An arginine flanked by exposed leucines projects from a helix of the target, the RNA polymerase sigma factor 70 region 4 type 2 domain-containing protein from Tsukamurella.

Target sequence, possibly a single domain: MIDSDAGPRRGRGSAVDRLPDELRIVLVLRILQGRSVADCAEVLLMTEDQVRLVQHRALSVLRAHLATP

Starting minibinder, 81 residues: SEEEFARDSNILLGGIALAIAEGADDFETAKGLLDPEEVRKIAKHLPAFIEELKRIREKANPKTQKNIDQLIKYINEVLAQ

Backbone model:
């Protein structure tokens, strides 16, 4: 049962929720919010190439979490 | 939960589609995120993913179209096993 005092993240069991924060934020911005690579790079103070590398790493880790329930 | 697994699976698939659409990834890179055992685990989400790839293909340049065609063929081949 989720209390009214939910605080930050309460869905810690899911594969996305278990991602390190630096990986998860890229998936949130790019995929859930639909931001461009350029917008994401600007928001995170990264280069576009760094965003693409982090995005790929995040997807690879997400895949591994989904494969290992 | 099943809802969380579905959401997370669709995030993975959406990320794969996005990287291909933007020309950042080719078929081989996308295939590396979808080996056969994993394809079978998320099989019920793959028809919708294939439809999304087809929509992206309509607007894509020829190189991206080729990558999408290869990915769809791969997914269908694994699901036929």
């Amino acid at each position: 049962m989720i209390d009214s005092d939910a605080g930050p993240r309460r869905g810690r069991g899911s594969a996305v929720d278990r991602l390190p924060d630096e990986l998860r934020i890229v998936l949130v911005l790019r995929i859930l919010q639909g931001r461009s690579v350029a917008d994401c790079a600007e928001v995170l103070l990264m280069t576009e190439d760094q965003v693409r590398l982090v995005q790929h790493r995040a997807l690879s880790v997400l895949r591994a979490h989904l494969a290992t329930p | 939960s099943e809802e969380e697994f579905a959401r997370d699976s669709n995030i993975l698939l959406g990320g794969i589609a996005l990287a291909i659409a933007e020309g950042a990834d080719d078929f081989e890179t996308a295939k590396g995120l979808l080996d056969p055992e994993e394809v079978r685990k998320i099989a019920k989400h793959l028809p919708a993913f294939i439809e999304e790839l087809k929509r992206i293909r309509e607007k894509a340049n020829p190189k991206t179209q080729k990558n999408i065609d290869q990915l769809i063929k791969y997914i269908n081949e694994v699901l036929a096993q």

All structures and changes in binding here are computed predictions, unconfirmed by experiment.

That arginine is target Arg63, and its neighbours Leu59, Leu62 and Leu66 form a nonpolar surface with Val16, Ile31 and Leu32. The binder lays its first helix across this surface, while its second and third helices approach the region around Arg63. The starting design is the first running best.

Trial 1 makes the substitutions p.Leu18Tyr and p.Glu22Arg in the binder's first helix, where Leu18 rests against target Arg30 and Glu22 forms a salt bridge with it. The pair is expected to hurt badly. No reliable bound arrangement emerges, so contacts cannot explain the result, though repulsion between the arginines is plausible.

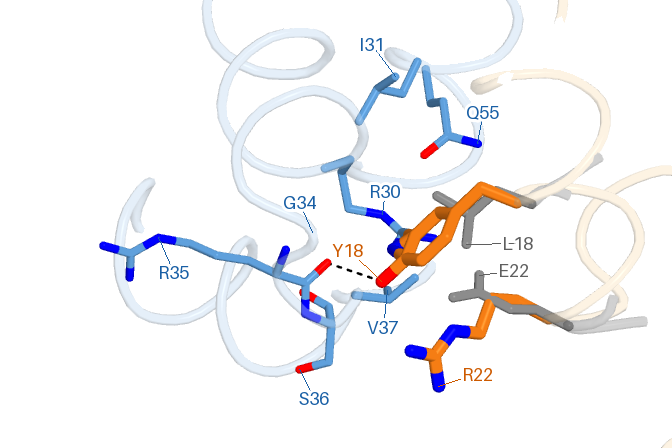
Substitutions p.Leu18Tyr and p.Glu22Arg near target Arg30, with old side chains gray, new ones orange and target residues blue. In every panel, a dashed line is a polar contact in that particular model; the discussion ignores those that don't recur across predictions.

Trial 2 combines p.Glu22Asp, which shortens the partner of target Arg30, with p.Leu33Phe in the second helix, where leucine touches target His56, Leu59 and Ser60. This is a poorer predicted binder. Asp22 keeps the salt bridge, and Phe33 keeps its neighbours while adding target Arg63, so the contacts offer no clear reason.

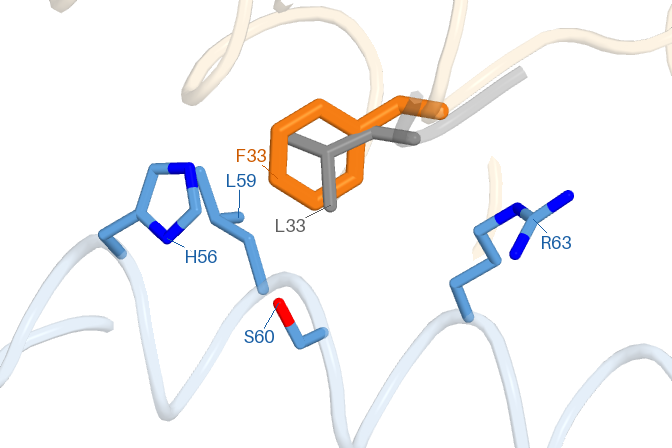
Substitution p.Leu33Phe beside target His56, Leu59, Ser60 and Arg63.

Trial 3 brings p.Asp8Val and p.Ile11Phe to the first helix. Asp8 hydrogen-bonds to the backbone of target Ala15 and Val16, while Ile11 nestles among target Val16, Ile31, Leu32 and Leu62. The modelled interface deteriorates sharply. Phe11 retains those neighbours and adds target Leu27, but Val8 lies against target Leu62, His65 and Leu66. A valine side chain cannot form hydrogen bonds, which may account for the loss.

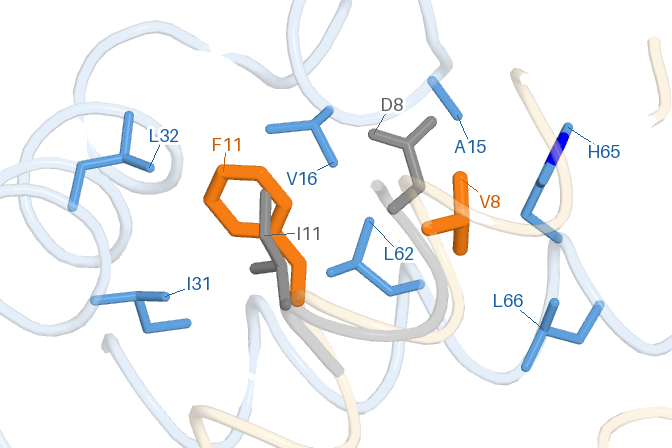
Substitutions p.Asp8Val and p.Ile11Phe among target Ala15, Val16, Ile31 and Leu62.

Trial 4 pairs p.Leu12Met with p.Leu33Gln. Leu12, in the first helix, touches target Leu59, Arg63 and Leu66, next to the patch covered by binder Leu33. The design is much less likely to bind, by the model. Met12 loses target Leu59, and Gln33 only grazes the target helix. Thinner nonpolar cover around Leu59 is a likely cause, though neither substitution is isolated.

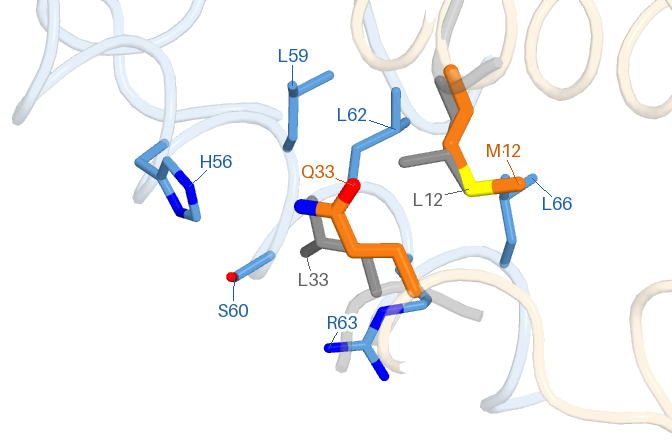
Substitutions p.Leu12Met and p.Leu33Gln along target His56, Leu59, Arg63 and Leu66.

Trial 5 applies p.Asp8Glu and p.Ile11Phe to the backbone-binding aspartate and the isoleucine beside target Val16. The combination is predicted to be very harmful. No dependable complex is available to inspect. Glutamate preserves the charge, so its extra length may matter, but the phenylalanine could also contribute.

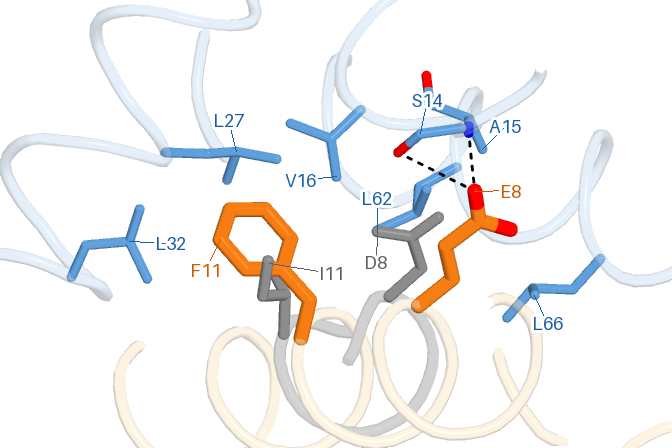
Substitutions p.Asp8Glu and p.Ile11Phe near target Ser14, Ala15, Val16 and Leu27.

Trial 6 introduces p.Asp35Thr in a loop and p.Glu38Lys in the third helix. Both original acids form salt bridges with target Arg63. The result is a far poorer predicted binder. Thr35 makes no lasting contact, and Lys38 turns to target Ala67 and the backbone of Leu66. Removing both acidic partners probably leaves the arginine's charge poorly compensated.

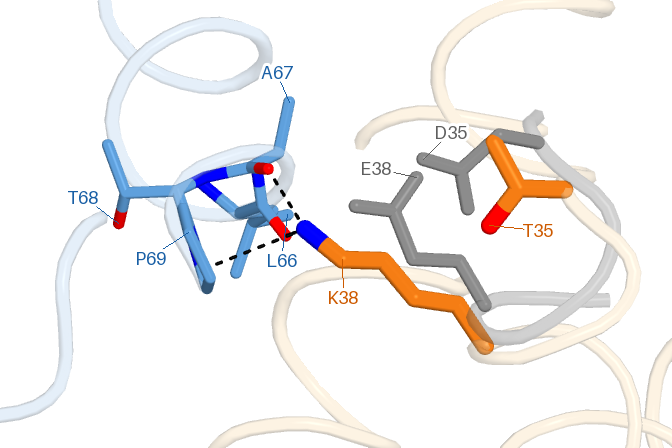
Substitutions p.Asp35Thr and p.Glu38Lys with target Leu66 to Pro69, the old binder superimposed on the new pose.

Trial 7 makes p.Glu38Leu alone, replacing a glutamate that both leans on target Arg63 and pairs with its charge. The modelled interface improves, and this becomes the running best. Leu38 meets target Leu66, and binder Lys41 shifts its hydrogen bond from the backbone of target Ala67 to that of Leu66. With binder Asp35 still serving the arginine, nonpolar contact seems worth more than a second salt bridge.

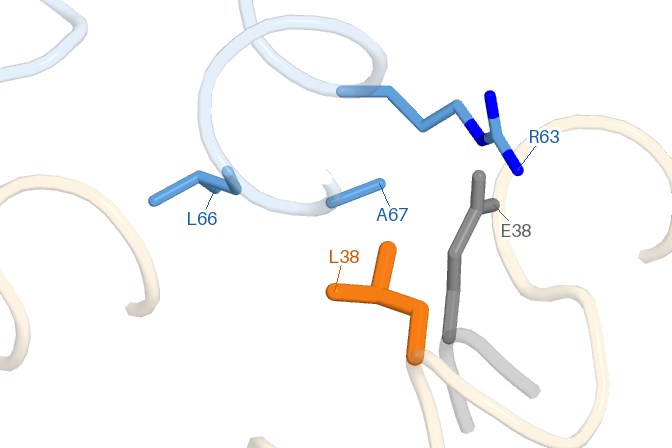
Substitution p.Glu38Leu beside target Arg63, Leu66 and Ala67.

Trial 8 adds p.Ser9Val in the first helix and p.Asp25Tyr in the following loop. Ser9 scarcely reaches target Leu66, and Asp25 only brushes target His56. The pair is expected to help, and both join Leu38 in the running best. Val9 settles against Leu66, while Tyr25 hydrogen-bonds to His56 and covers both it and target Leu59. Either could contribute by turning a glancing contact into a close one.

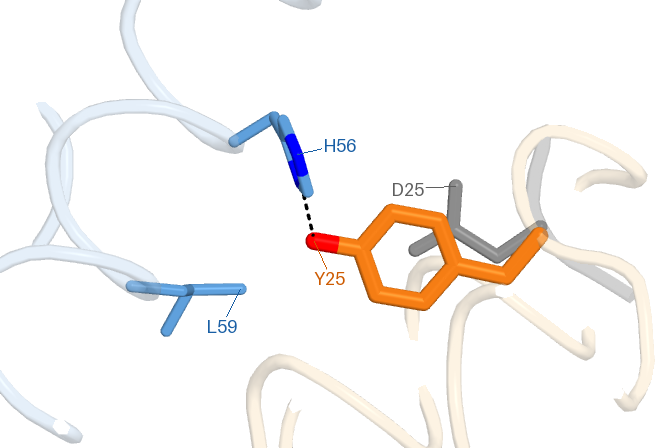
Substitution p.Asp25Tyr beside target His56 and Leu59.

Trial 9 uses p.Phe5Ser to remove a first-helix ring that touches target Leu66. It is predicted to be harmless, but the running best stays. Ser5 has no steady partner, which suggests that the ring is dispensable when binder Val9, Leu12 and Leu38 already surround that leucine.

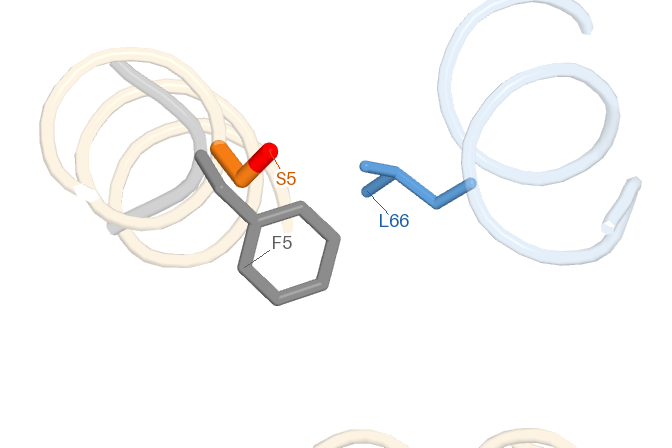
Substitution p.Phe5Ser near target Leu66.

Trial 10 combines p.Asp8Leu and p.Glu22Lys. In the running best, Asp8 hydrogen-bonds to target Ser14 and the Ala15 backbone, and Glu22 pairs with target Arg30. By the model, binding becomes far less likely. Leu8 finds nonpolar neighbours but no hydrogen bonds, Lys22 hardly meets Arg30, and binder Arg7 loses its salt bridge to target Asp17. The helix appears to lose polar anchors at both ends.

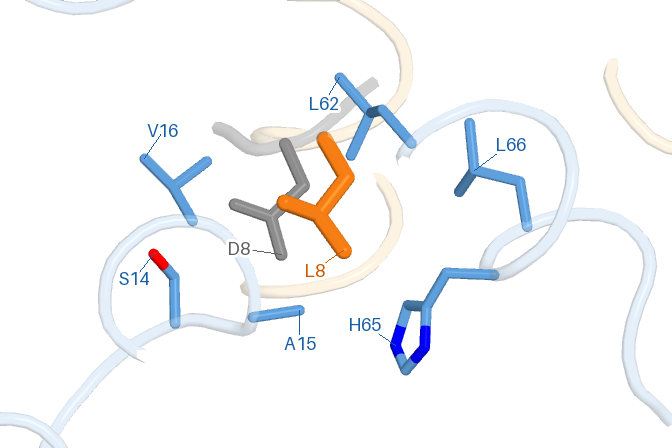
Substitution p.Asp8Leu among target Ser14, Ala15, Leu62 and Leu66.

Trial 11 reverts the valine against target Leu66 with p.Val9Ser. Predicted binding is about the same, and the running best keeps Val9. Serine again barely reaches the leucine, so the gain in trial 8 probably comes mainly from Tyr25, whose ring and hydroxyl suit a partly polar patch.

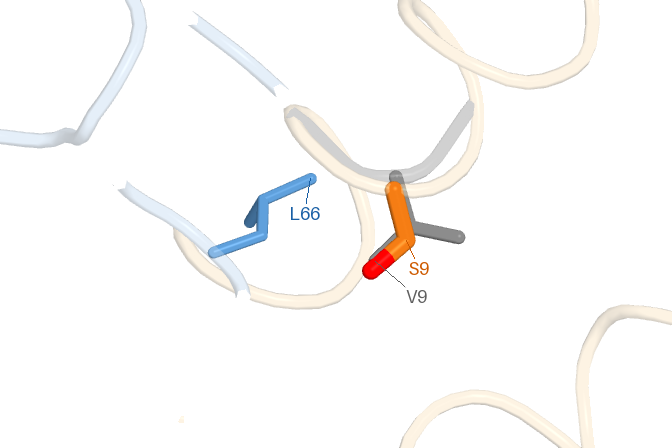
Substitution p.Val9Ser near target Leu66.

Trial 12 makes p.Glu4Asp and p.Leu12Phe. Glu4, early in the first helix, touches target Ser14 near the like charge of Asp17, while Leu12 now contacts target Leu59, Leu62, Arg63 and Leu66. The pair is expected neither to help nor to hurt, and is not retained. Asp4 avoids the like charge, and Phe12 keeps the leucine's partners, suggesting room for a larger nonpolar group.

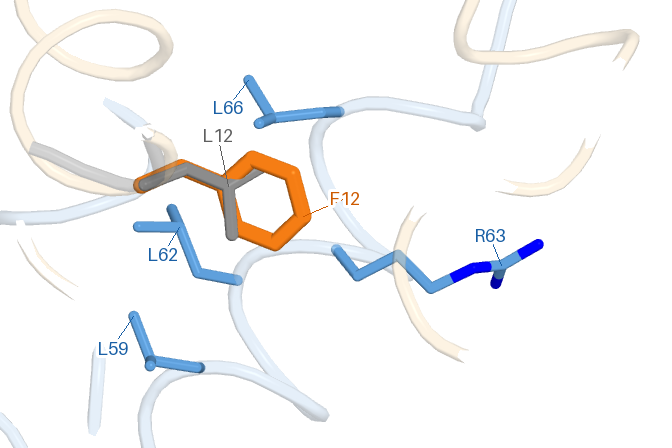
Substitution p.Leu12Phe against target Leu59, Leu62, Arg63 and Leu66.

Trial 13 pairs p.Ile11Ala with p.Leu38Asn. Ile11 occupies a pocket of target Val16, Leu27, Ile31, Leu32 and Leu62, and Leu38 rests on target Leu66. The modelled interface deteriorates. Ala11 only skims the pocket, whereas Asn38 still touches Leu66 and hydrogen-bonds to the backbone of target Arg63 and Ala67. The underfilled pocket is a likely cause, although the polar residue at 38 may share the cost.

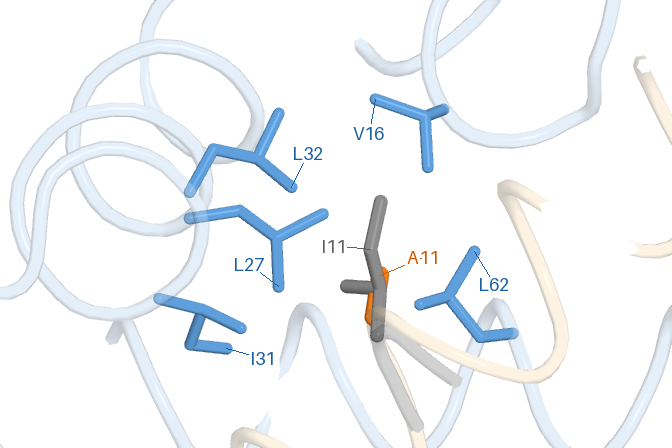
Substitution p.Ile11Ala among target Val16, Leu27, Ile31, Leu32 and Leu62.

Trial 14 makes p.Leu12Arg alone, at the leucine spanning target Leu59 to Leu66. It is predicted to be harmful. Arg12 hydrogen-bonds to the Leu59 backbone but loses Leu66. Placing a positive charge among leucines and beside target Arg63 probably costs more than the new bond repays.

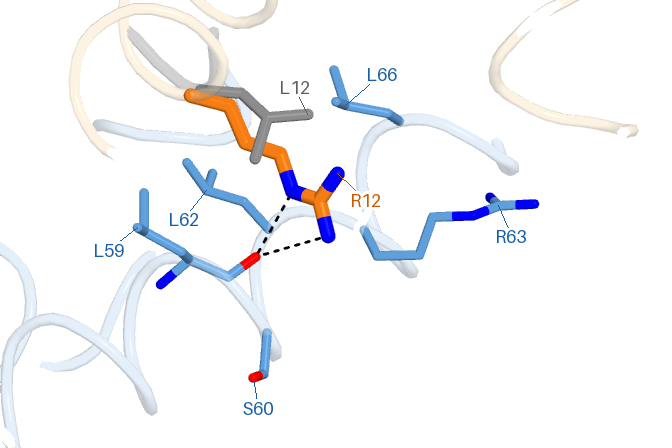
Substitution p.Leu12Arg beside target Leu59, Leu62, Arg63 and Leu66.

Trial 15 combines p.Ile11Trp, in the nonpolar pocket, with p.Leu18Asp, at the leucine touching target Arg30. The design is about as likely to bind, by the model, and the running best stands. Trp11 gains target Val28 but gives up Leu32 and Leu62. Asp18 forms a salt bridge with target Arg30 and a hydrogen bond with Gln55. Both may be tolerated, or a gain at one may mask a loss at the other.

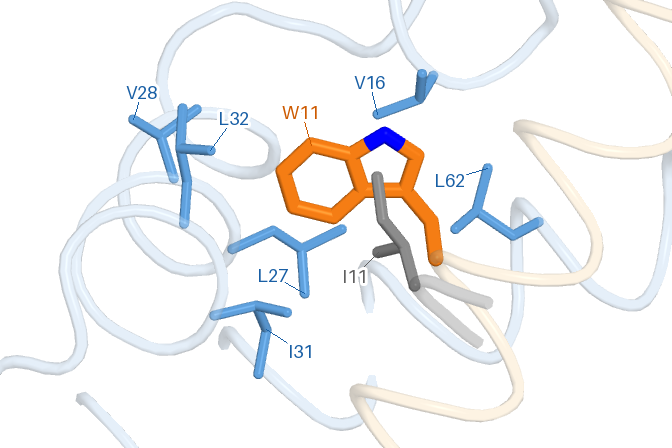
Substitution p.Ile11Trp among target Val16, Leu27, Val28 and Ile31.

Trial 16 makes p.Gly15Ala, at a first-helix glycine in faint contact with target Ile31, Gln55 and Leu59. The change is predicted to be harmless and is not carried forward. The added methyl group meets Ile31 and Leu59, while binder Ile11 loses target Leu62, so the small changes may cancel.

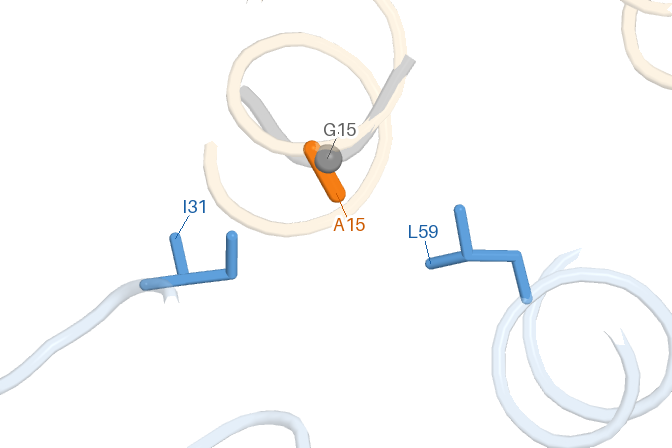
Substitution p.Gly15Ala near target Ile31 and Leu59.

Trial 17 introduces p.Glu4Ala and p.Arg7Gln. Glu4 touches target Ser14, while Arg7 hydrogen-bonds to that serine and pairs with target Asp17. The modelled interface neither improves nor deteriorates appreciably, and the running best is unchanged. Ala4 still touches Ser14, but Gln7 merely brushes target Arg10. This peripheral salt bridge may be worth little, or removing the repulsion between Glu4 and Asp17 may offset its loss.

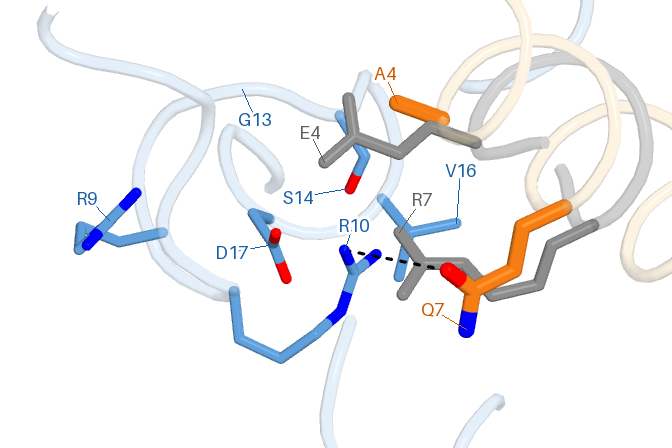
Substitutions p.Glu4Ala and p.Arg7Gln near target Arg10, Ser14 and Asp17.

The overall best is the design from trial 8, carrying p.Ser9Val, p.Asp25Tyr and p.Glu38Leu. It is a far better predicted binder than the start, and its interface is modelled with confidence.

Final sequence: SEEEFARDVNILLGGIALAIAEGAYDFETAKGLLDPELVRKIAKHLPAFIEELKRIREKANPKTQKNIDQLIKYINEVLAQ

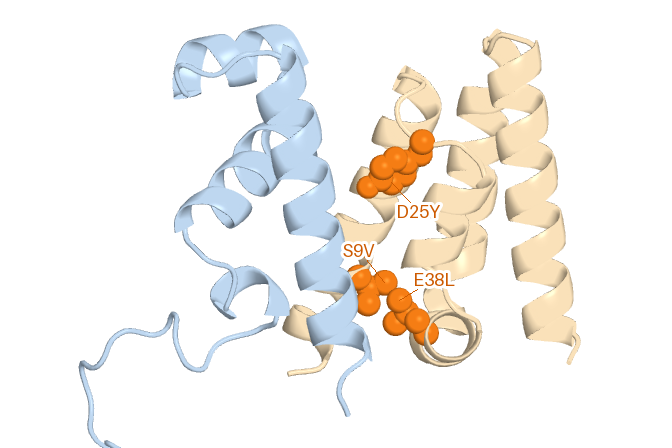
The final complex, with the target pale blue, the binder pale orange and side chains that differ from the start as orange spheres.

Against this target, the predictions favor a nonpolar core held between polar anchors. The core calls for a substantial hydrophobic side chain at binder position 11, leucine or phenylalanine at 12, and leucine at 33. It is usefully extended by leucine at 38, against target Leu66, and tyrosine at 25, against target His56 and Leu59. The favored anchors are binder Asp8 for the backbone around target Ala15, Glu22 for target Arg30, and Asp35 for target Arg63, although the evidence for these, as for positions 11 and 33, comes from paired substitutions.

Binder positions 4, 5, 7, 9 and 15 appear more forgiving. The predictions argue against replacing Asp8, shrinking residue 11, making residue 33 polar, putting a positive charge at 12 or 22, or leaving target Arg63 without an acidic partner.